User: A tryptophan on one of the target's strands lies against my minibinder's first helix. The target is a Kelch repeat-containing protein from flowering plants.

Target: MFRKCIYLFVQVQYGDVYMLDEGNKWKQLPPMPLPNSHIEFAWVLVNNSIIVVGGTTMKHPITKKMILVGDVFRFNLDSLRWSVIGRMPFRIKTTLAAFWNGWLYFTSGQRDRGPHDPSPRKVVGSIYRTKLSLT

Starting binder: QQFEFDFDGLSEEEFIAIFQIFFQKFLRFLPPFGIPFNFDINDPNFFDELEKFFSDLDKSDFSDSDRFFFEQFLNFFQNFARFFKRKRKQ

Here is the predicted structure of the unmutated complex.
Amino acid sequence: MFRKCIYLFVQVQYGDVYMLDEGNKWKQLPPMPLPNSHIEFAWVLVNNSIIVVGGTTMKHPITKKMILVGDVFRFNLDSLRWSVIGRMPFRIKTTLAAFWNGWLYFTSGQRDRGPHDPSPRKVVGSIYRTKLSLT
Amino acid sequence: QQFEFDFDGLSEEEFIAIFQIFFQKFLRFLPPFGIPFNFDINDPNFFDELEKFFSDLDKSDFSDSDRFFFEQFLNFFQNFARFFKRKRKQ
Repeated sequence: MFRKCIYLFVQVQYGDVYMLDEGNKWKQLPPMPLPNSHIEFAWVLVNNSIIVVGGTTMKHPITKKMILVGDVFRFNLDSLRWSVIGRMPFRIKTTLAAFWNGWLYFTSGQRDRGPHDPSPRKVVGSIYRTKLSLT
Repeated sequence: QQFEFDFDGLSEEEFIAIFQIFFQKFLRFLPPFGIPFNFDINDPNFFDELEKFFSDLDKSDFSDSDRFFFEQFLNFFQNFARFFKRKRKQ
């Protein structure tokens, strides 16, 4: 059904998800578990699942600082369900994700200030990977 | 699932593979250039040619978001060059 995902768009503030298919048609998918942005290159398609790494879930209403997440989200294109399948070593936005030979990689982007401060601070210079097993 | 990450455990094969994937994502980010871009990672001038491409690119119409993404790709390519040279010395 969803054999190829050309582009993934997540609408800020609502978490609504749209996918551009091979027929050049936008299809609305179930929303992410939370609002999310700054993930334009932070996703991969693996074994009929869309995997999304991190993002910005909101801005603090008073300080206006971004609030980042460190979740690894999965959208199973067979079941049409979102789940959280893991956590990053830190919260991050605007990261670059790739999948190769069973491994999920990410690099670049801005990470949080530590466990107690979800707002962005420094650019990630390292390349990170984890073995990704989907059932 | 517990995610653990290892920066220095990557082989040269892994670095080249993920570079190509990230580079293709970067090219999709910049669709307006109409001129074919043919980089060969094995070309000894590859990074000089890539730097010239970034230097010559007209960024005057970039939004703040586009500039931030461009900086993230540039940061990745600079880090890749550093690690690639280190791997080649070993």

What can you tell me as I mutate the binder?

Expert: I can compare each step with the current lead, initially your starting sequence. All structures and outcomes here are computed, and none has been checked by experiment.

User: Say we engineer G9→Q/F68→S. Loop residue G9 has no stable contact, while F68 in helix 3 rests on the target's T94 and Q110. Gain, loss, or no real change?

Expert: No real change is predicted, so the lead stays. Neither new residue holds onto the target, suggesting the ring is dispensable in this design.

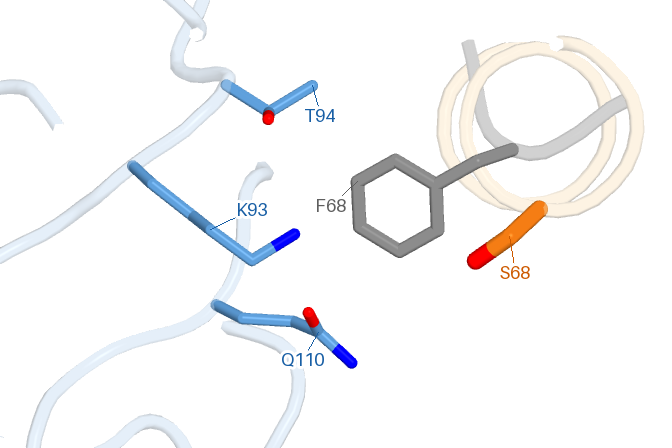
F68→S near target K93, T94 and Q110, with the old side chain gray, the new one orange and target residues blue. The close-ups each come from a single predicted structure, whose polar contacts are dashed; the description keeps to bonds found in a majority of the models.

User: What happens with F68→T alone, replacing that same ring?

Expert: Predicted binding stays level, and the lead is unchanged. Threonine only grazes target K93 and Q110, again suggesting the ring adds little so far.

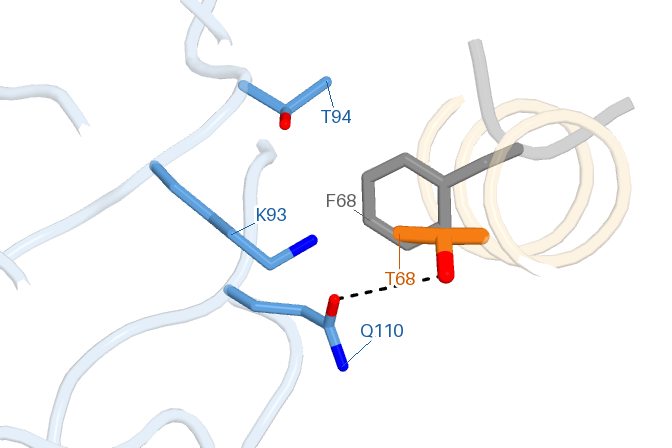
F68→T near target K93, T94 and Q110.

User: Is F3→W/F5→S favourable or unfavourable? In the opening loop, F3 touches target V72, G86, T130 and L132, and F5 touches M88, P89, F106, R129 and T130.

Expert: Favourable in the prediction, making this the current lead. W3 takes over F5's patch, adds target L104 and Y128, and hydrogen-bonds to R87's backbone. S5 lies against target Y128. One large ring with a hydrogen-bond donor may suit this patch better than two phenylalanines, though the mutations share the credit.

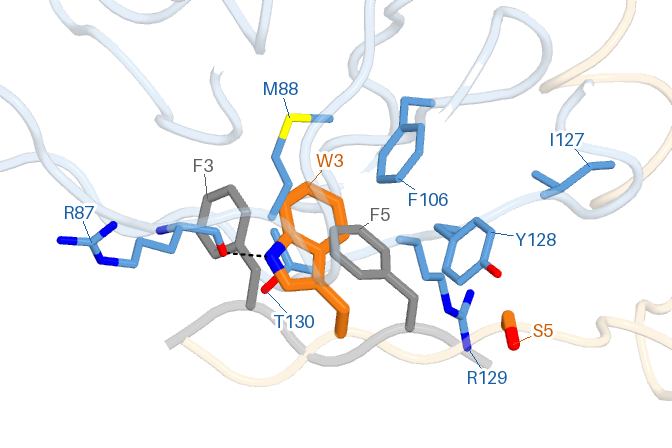
F3→W/F5→S, with the old binder overlaid on the new pose, near target R87, M88, F106 and Y128.

User: E14 in helix 1 leans on the target's tryptophan, W100. Is E14→L worth synthesizing for tighter binding?

Expert: No, it is predicted to bind worse. Leucine touches target W100 and Y105, yet is dropped. This spot, near target R129, may prefer a polar side chain.

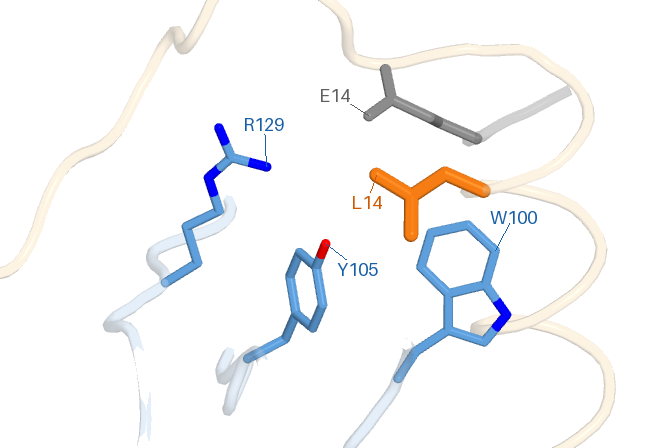
E14→L near target W100, Y105 and R129.

User: F69 in helix 3 sits against target F41. Which direction does binding move with F69→N?

Expert: Upward, as modelled, and N69 joins the lead. It still touches F41 and adds a hydrogen bond to target E40, so an amide plausibly suits this partly charged loop.

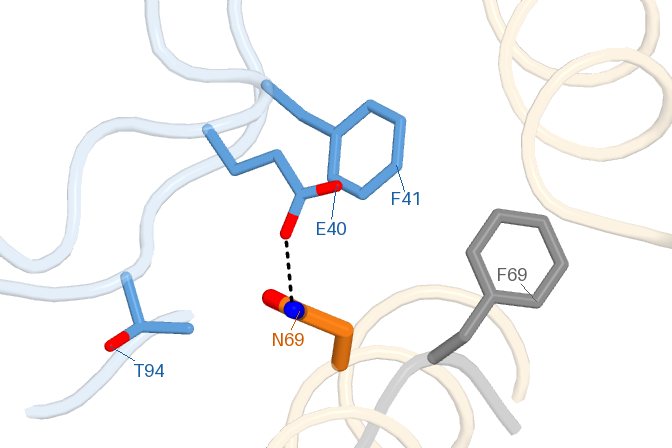
F69→N near target E40, F41 and T94.

User: I18 in helix 1 contacts target Y105 and I127. Does I18→L help or hurt?

Expert: Neither, by the prediction, so I18 stays. Leucine keeps Y105 and loses I127, but similar size and hydrophobicity apparently suffice.

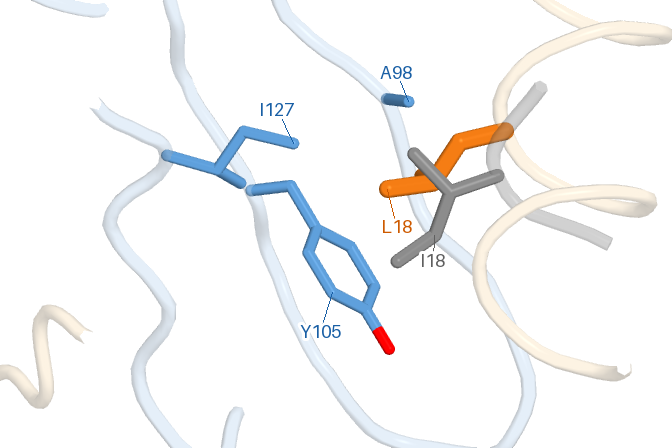
I18→L near target A98, Y105 and I127.

User: Say we put in F68→L, where the ring still meets target T94 and Q110. Gain, loss, or no real change?

Expert: A predicted loss, so F68 stays. Leucine finds no lasting contact. Serine and threonine are tolerated in the starting design, so the ring may matter more in this lead, or a polar replacement may fit better.

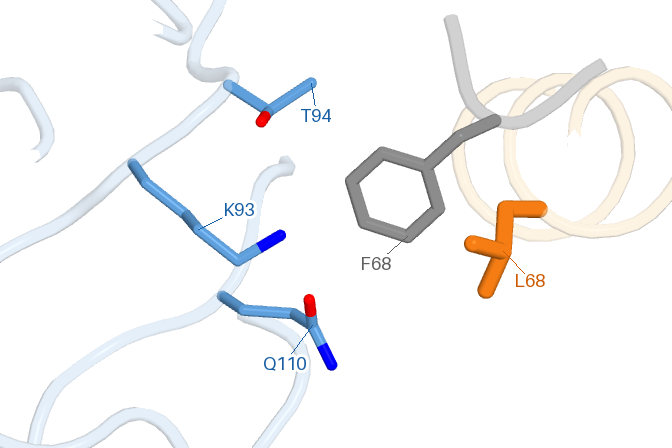
F68→L near target K93, T94 and Q110.

User: What happens with Q2→N/F7→L in the opening loop? Q2's backbone hydrogen-bonds to target T130, and F7 lies on target S126 and I127.

Expert: Binding is expected to deteriorate, and both are discarded. N2 keeps the backbone bond, while L7 touches target Y105, I127 and R129. The binder's E14 and I18 lose contacts, perhaps from repacking, but neither mutation can be singled out.

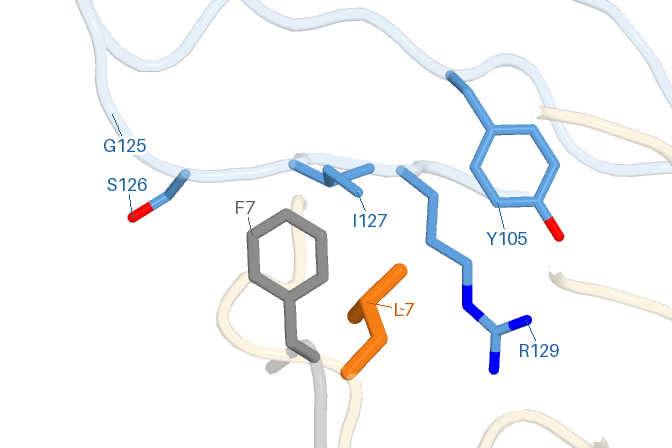
F7→L near target Y105, S126, I127 and R129.

User: Is Q1→T/I21→M favourable or unfavourable? Terminal Q1 hydrogen-bonds to target T130, and I21 in helix 1 rests on target A98 and W100.

Expert: Predicted unfavourable, so the lead holds. T1 still touches T130 but bonds to target R87's backbone instead. M21 merely brushes target A98, F99 and W100. Looser packing could be the cost, though either mutation may contribute.

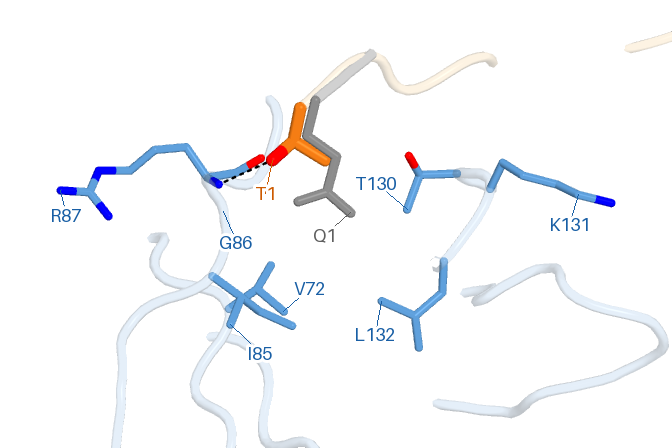
Q1→T near target R87, T130 and L132.

User: Loop residue D6 only skims target I127. Is D6→E worth making?

Expert: No, its predicted binding is weaker, so D6 stays. Glutamate skims I127 too. Some packing shifts elsewhere, but the contacts offer no clear explanation.

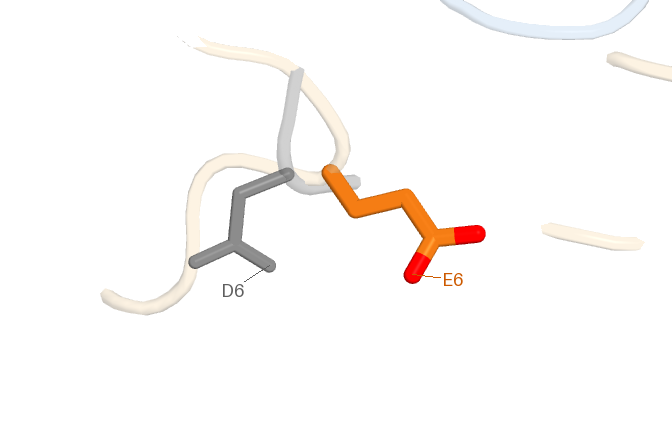
D6→E, with no target residue near enough to draw.

User: E13 in helix 1 touches target W100. Which way does binding move with E13→Y?

Expert: Downward in the model, so E13 stays. Tyrosine also touches W100, but the binder's F7, E14 and I18 each lose packing. The bulkier ring may unsettle its neighbours.

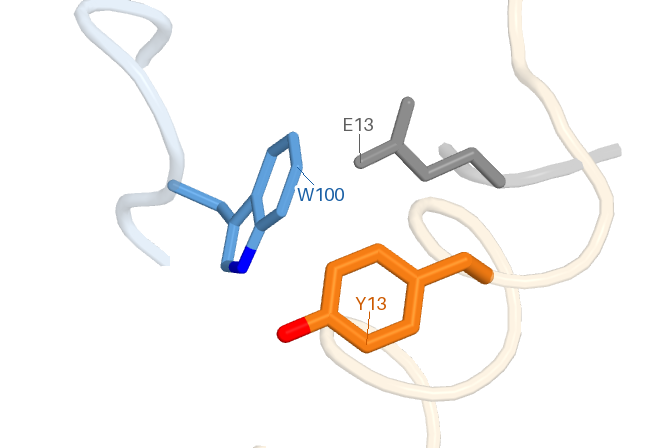
E13→Y beside target W100.

User: Does P32→R/F83→Y help or hurt? Neither P32 in helix 1 nor F83 in helix 3 has a consistent target contact.

Expert: It is predicted to help, and both enter the lead. R32 forms a salt bridge with target E40 and a hydrogen bond to target Y7, while Y83 stays off the interface. Charge pairing is a plausible reason, as is removing a helix proline, but neither mutation is tested alone.

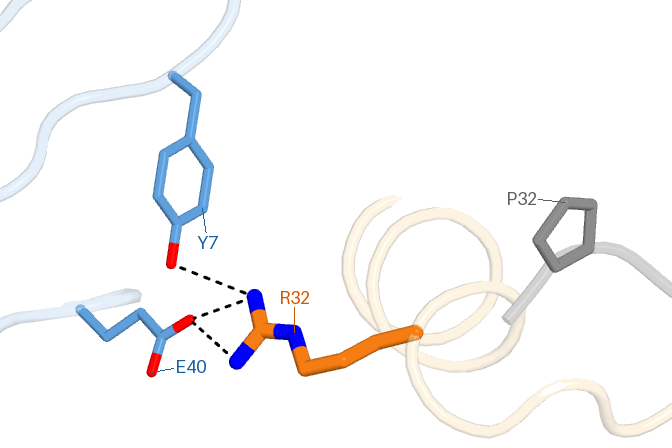
P32→R, with the old binder overlaid on the new pose, near target Y7 and E40.

User: Say we introduce Q72→I in helix 3. Q72 contacts target T94, L96, S108 and G109, bonding to S108 through its own backbone and to G109's backbone. Gain, loss, or no real change?

Expert: A computed gain, and I72 is carried forward. It gives up the G109 bond, keeps the S108 bond and packs against target T94, L96, G109 and V123. The binder's F68 also regains T94 and Q110. A branched hydrocarbon likely suits the surface between L96 and V123.

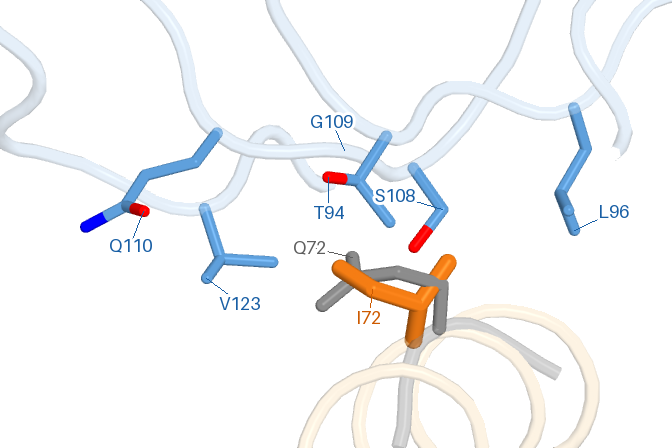
Q72→I near target T94, L96, S108, G109 and V123.

User: What happens with N75→G? This helix 3 asparagine touches target V123 and hydrogen-bonds to S108 and V124's backbone.

Expert: Modelled binding deteriorates sharply, so N75 stays. Glycine loses all those contacts, and the binder's R32 and N69 lose hydrogen bonds too. The amide likely anchors the helix, which glycine may also loosen.

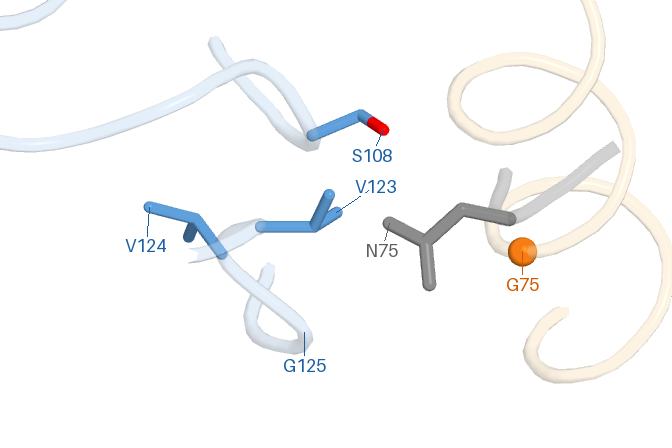
N75→G near target S108, V123, V124 and G125.

User: Is E14→K favourable or unfavourable? E14 now touches target W100, hydrogen-bonds to Y105 and forms a salt bridge with R129.

Expert: Neither; the prediction looks neutral, and E14 stays. Lysine keeps only W100. Since reversing the charge is tolerated and leucine is not, polarity may matter more than the salt bridge.

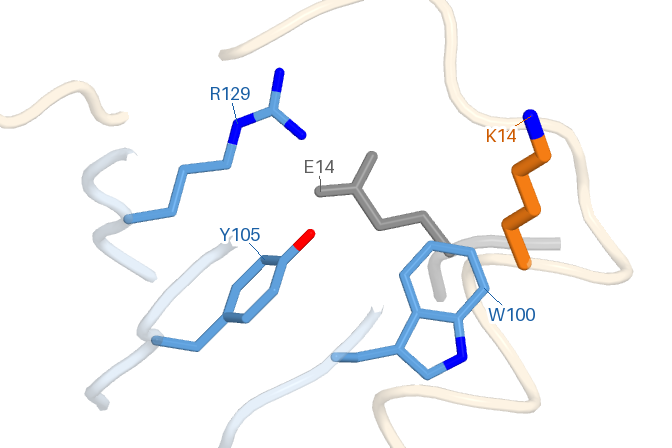
E14→K near target W100, Y105 and R129.

User: Is R32→A/F80→R worth synthesizing? R32 engages target Y7 and E40, and F80 in helix 3 covers target I127.

Expert: No, predicted binding is far worse, and the lead stands. Neither replacement holds a target contact. Losing a salt bridge and putting charge in a hydrophobic position could both be costly, and their shares are unknown.

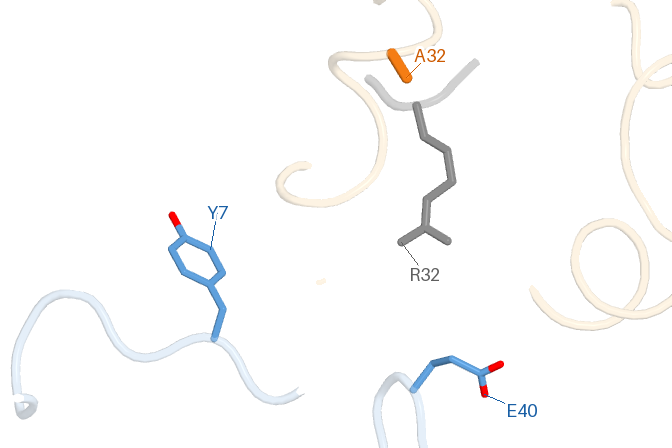
R32→A near target Y7 and E40.

User: Where does binding go with E14→D/N69→Y? E14 meets target W100, Y105 and R129, while N69 bonds to target E40 and touches F41.

Expert: Nowhere; the prediction stays flat, and neither is kept. D14 hydrogen-bonds to W100, and Y69 lies on F41 and target T94. New contacts may offset lost ones, so N69's bond does not look indispensable.

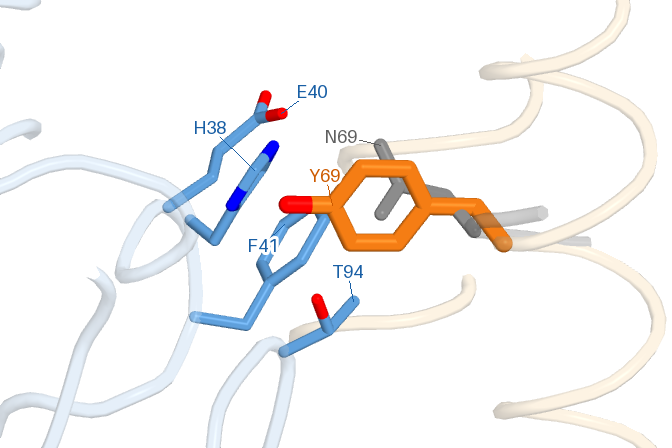
N69→Y near target H38, E40, F41 and T94.

User: Does E14→V/I72→R help or hurt? E14 has those same partners, and I72 packs against target T94, L96, G109 and V123.

Expert: It is expected to hurt, so neither is adopted. V14 touches only target Y105. R72 bonds to the backbones of target T94 and S108 but brings positive charge close to K93. That repulsion, another hydrophobic residue at 14, or both could be responsible.

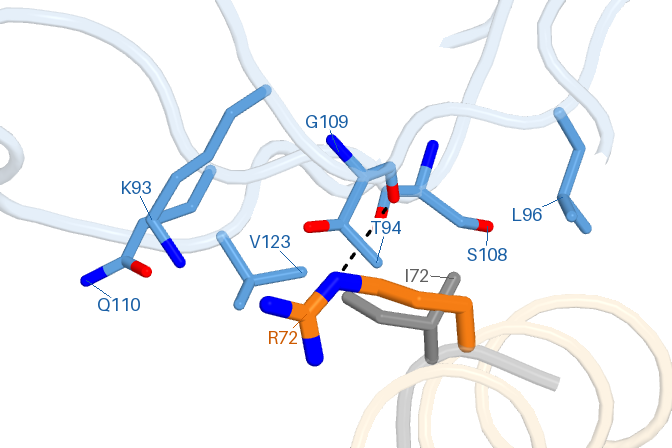
I72→R near target K93, T94, L96, S108 and V123.

User: Which design comes out best, and what does this target want?

Expert: The current lead, F3→W/F5→S/P32→R/F69→N/Q72→I/F83→Y, has a confidently modelled interface and far better predicted binding than the start.

Final binder: QQWESDFDGLSEEEFIAIFQIFFQKFLRFLPRFGIPFNFDINDPNFFDELEKFFSDLDKSDFSDSDRFNFEIFLNFFQNFARYFKRKRKQ

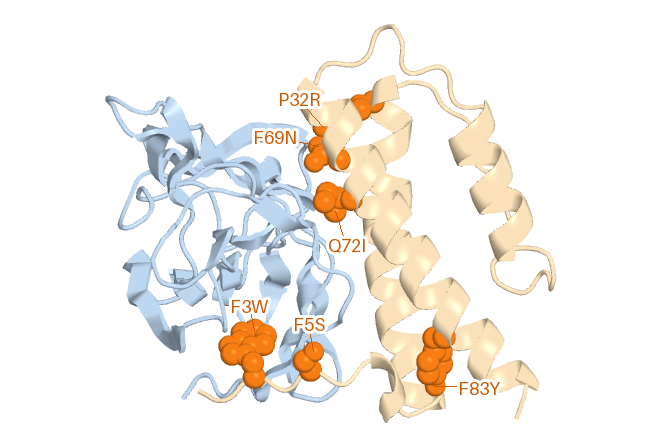
The final complex, with the target pale blue, the binder pale orange and side chains changed from the start as orange spheres.

The predictions favour tryptophan at binder position 3, paired with serine at 5, for the target's M88, P89 and F106 patch. In helix 3, they favour isoleucine at 72 against target L96 and V123, and asparagine at 75 for target S108 and V124. Near target E40, they favour arginine at 32, introduced alongside Y83, and asparagine over phenylalanine at 69.

The binder's hydrophobic I18, I21, F22, F73, F76 and F80 cover the target's strands, while K25 bonds to the target's backbone, though most of these are untested individually.

The predictions argue against glycine at 75, leucine at 14 or 68, tyrosine at 13 and glutamate at 6. Paired mutations also caution against arginine at 72 or 80 and alanine at 32. Beside target W100, keeping binder positions 13 and 14 polar looks safest.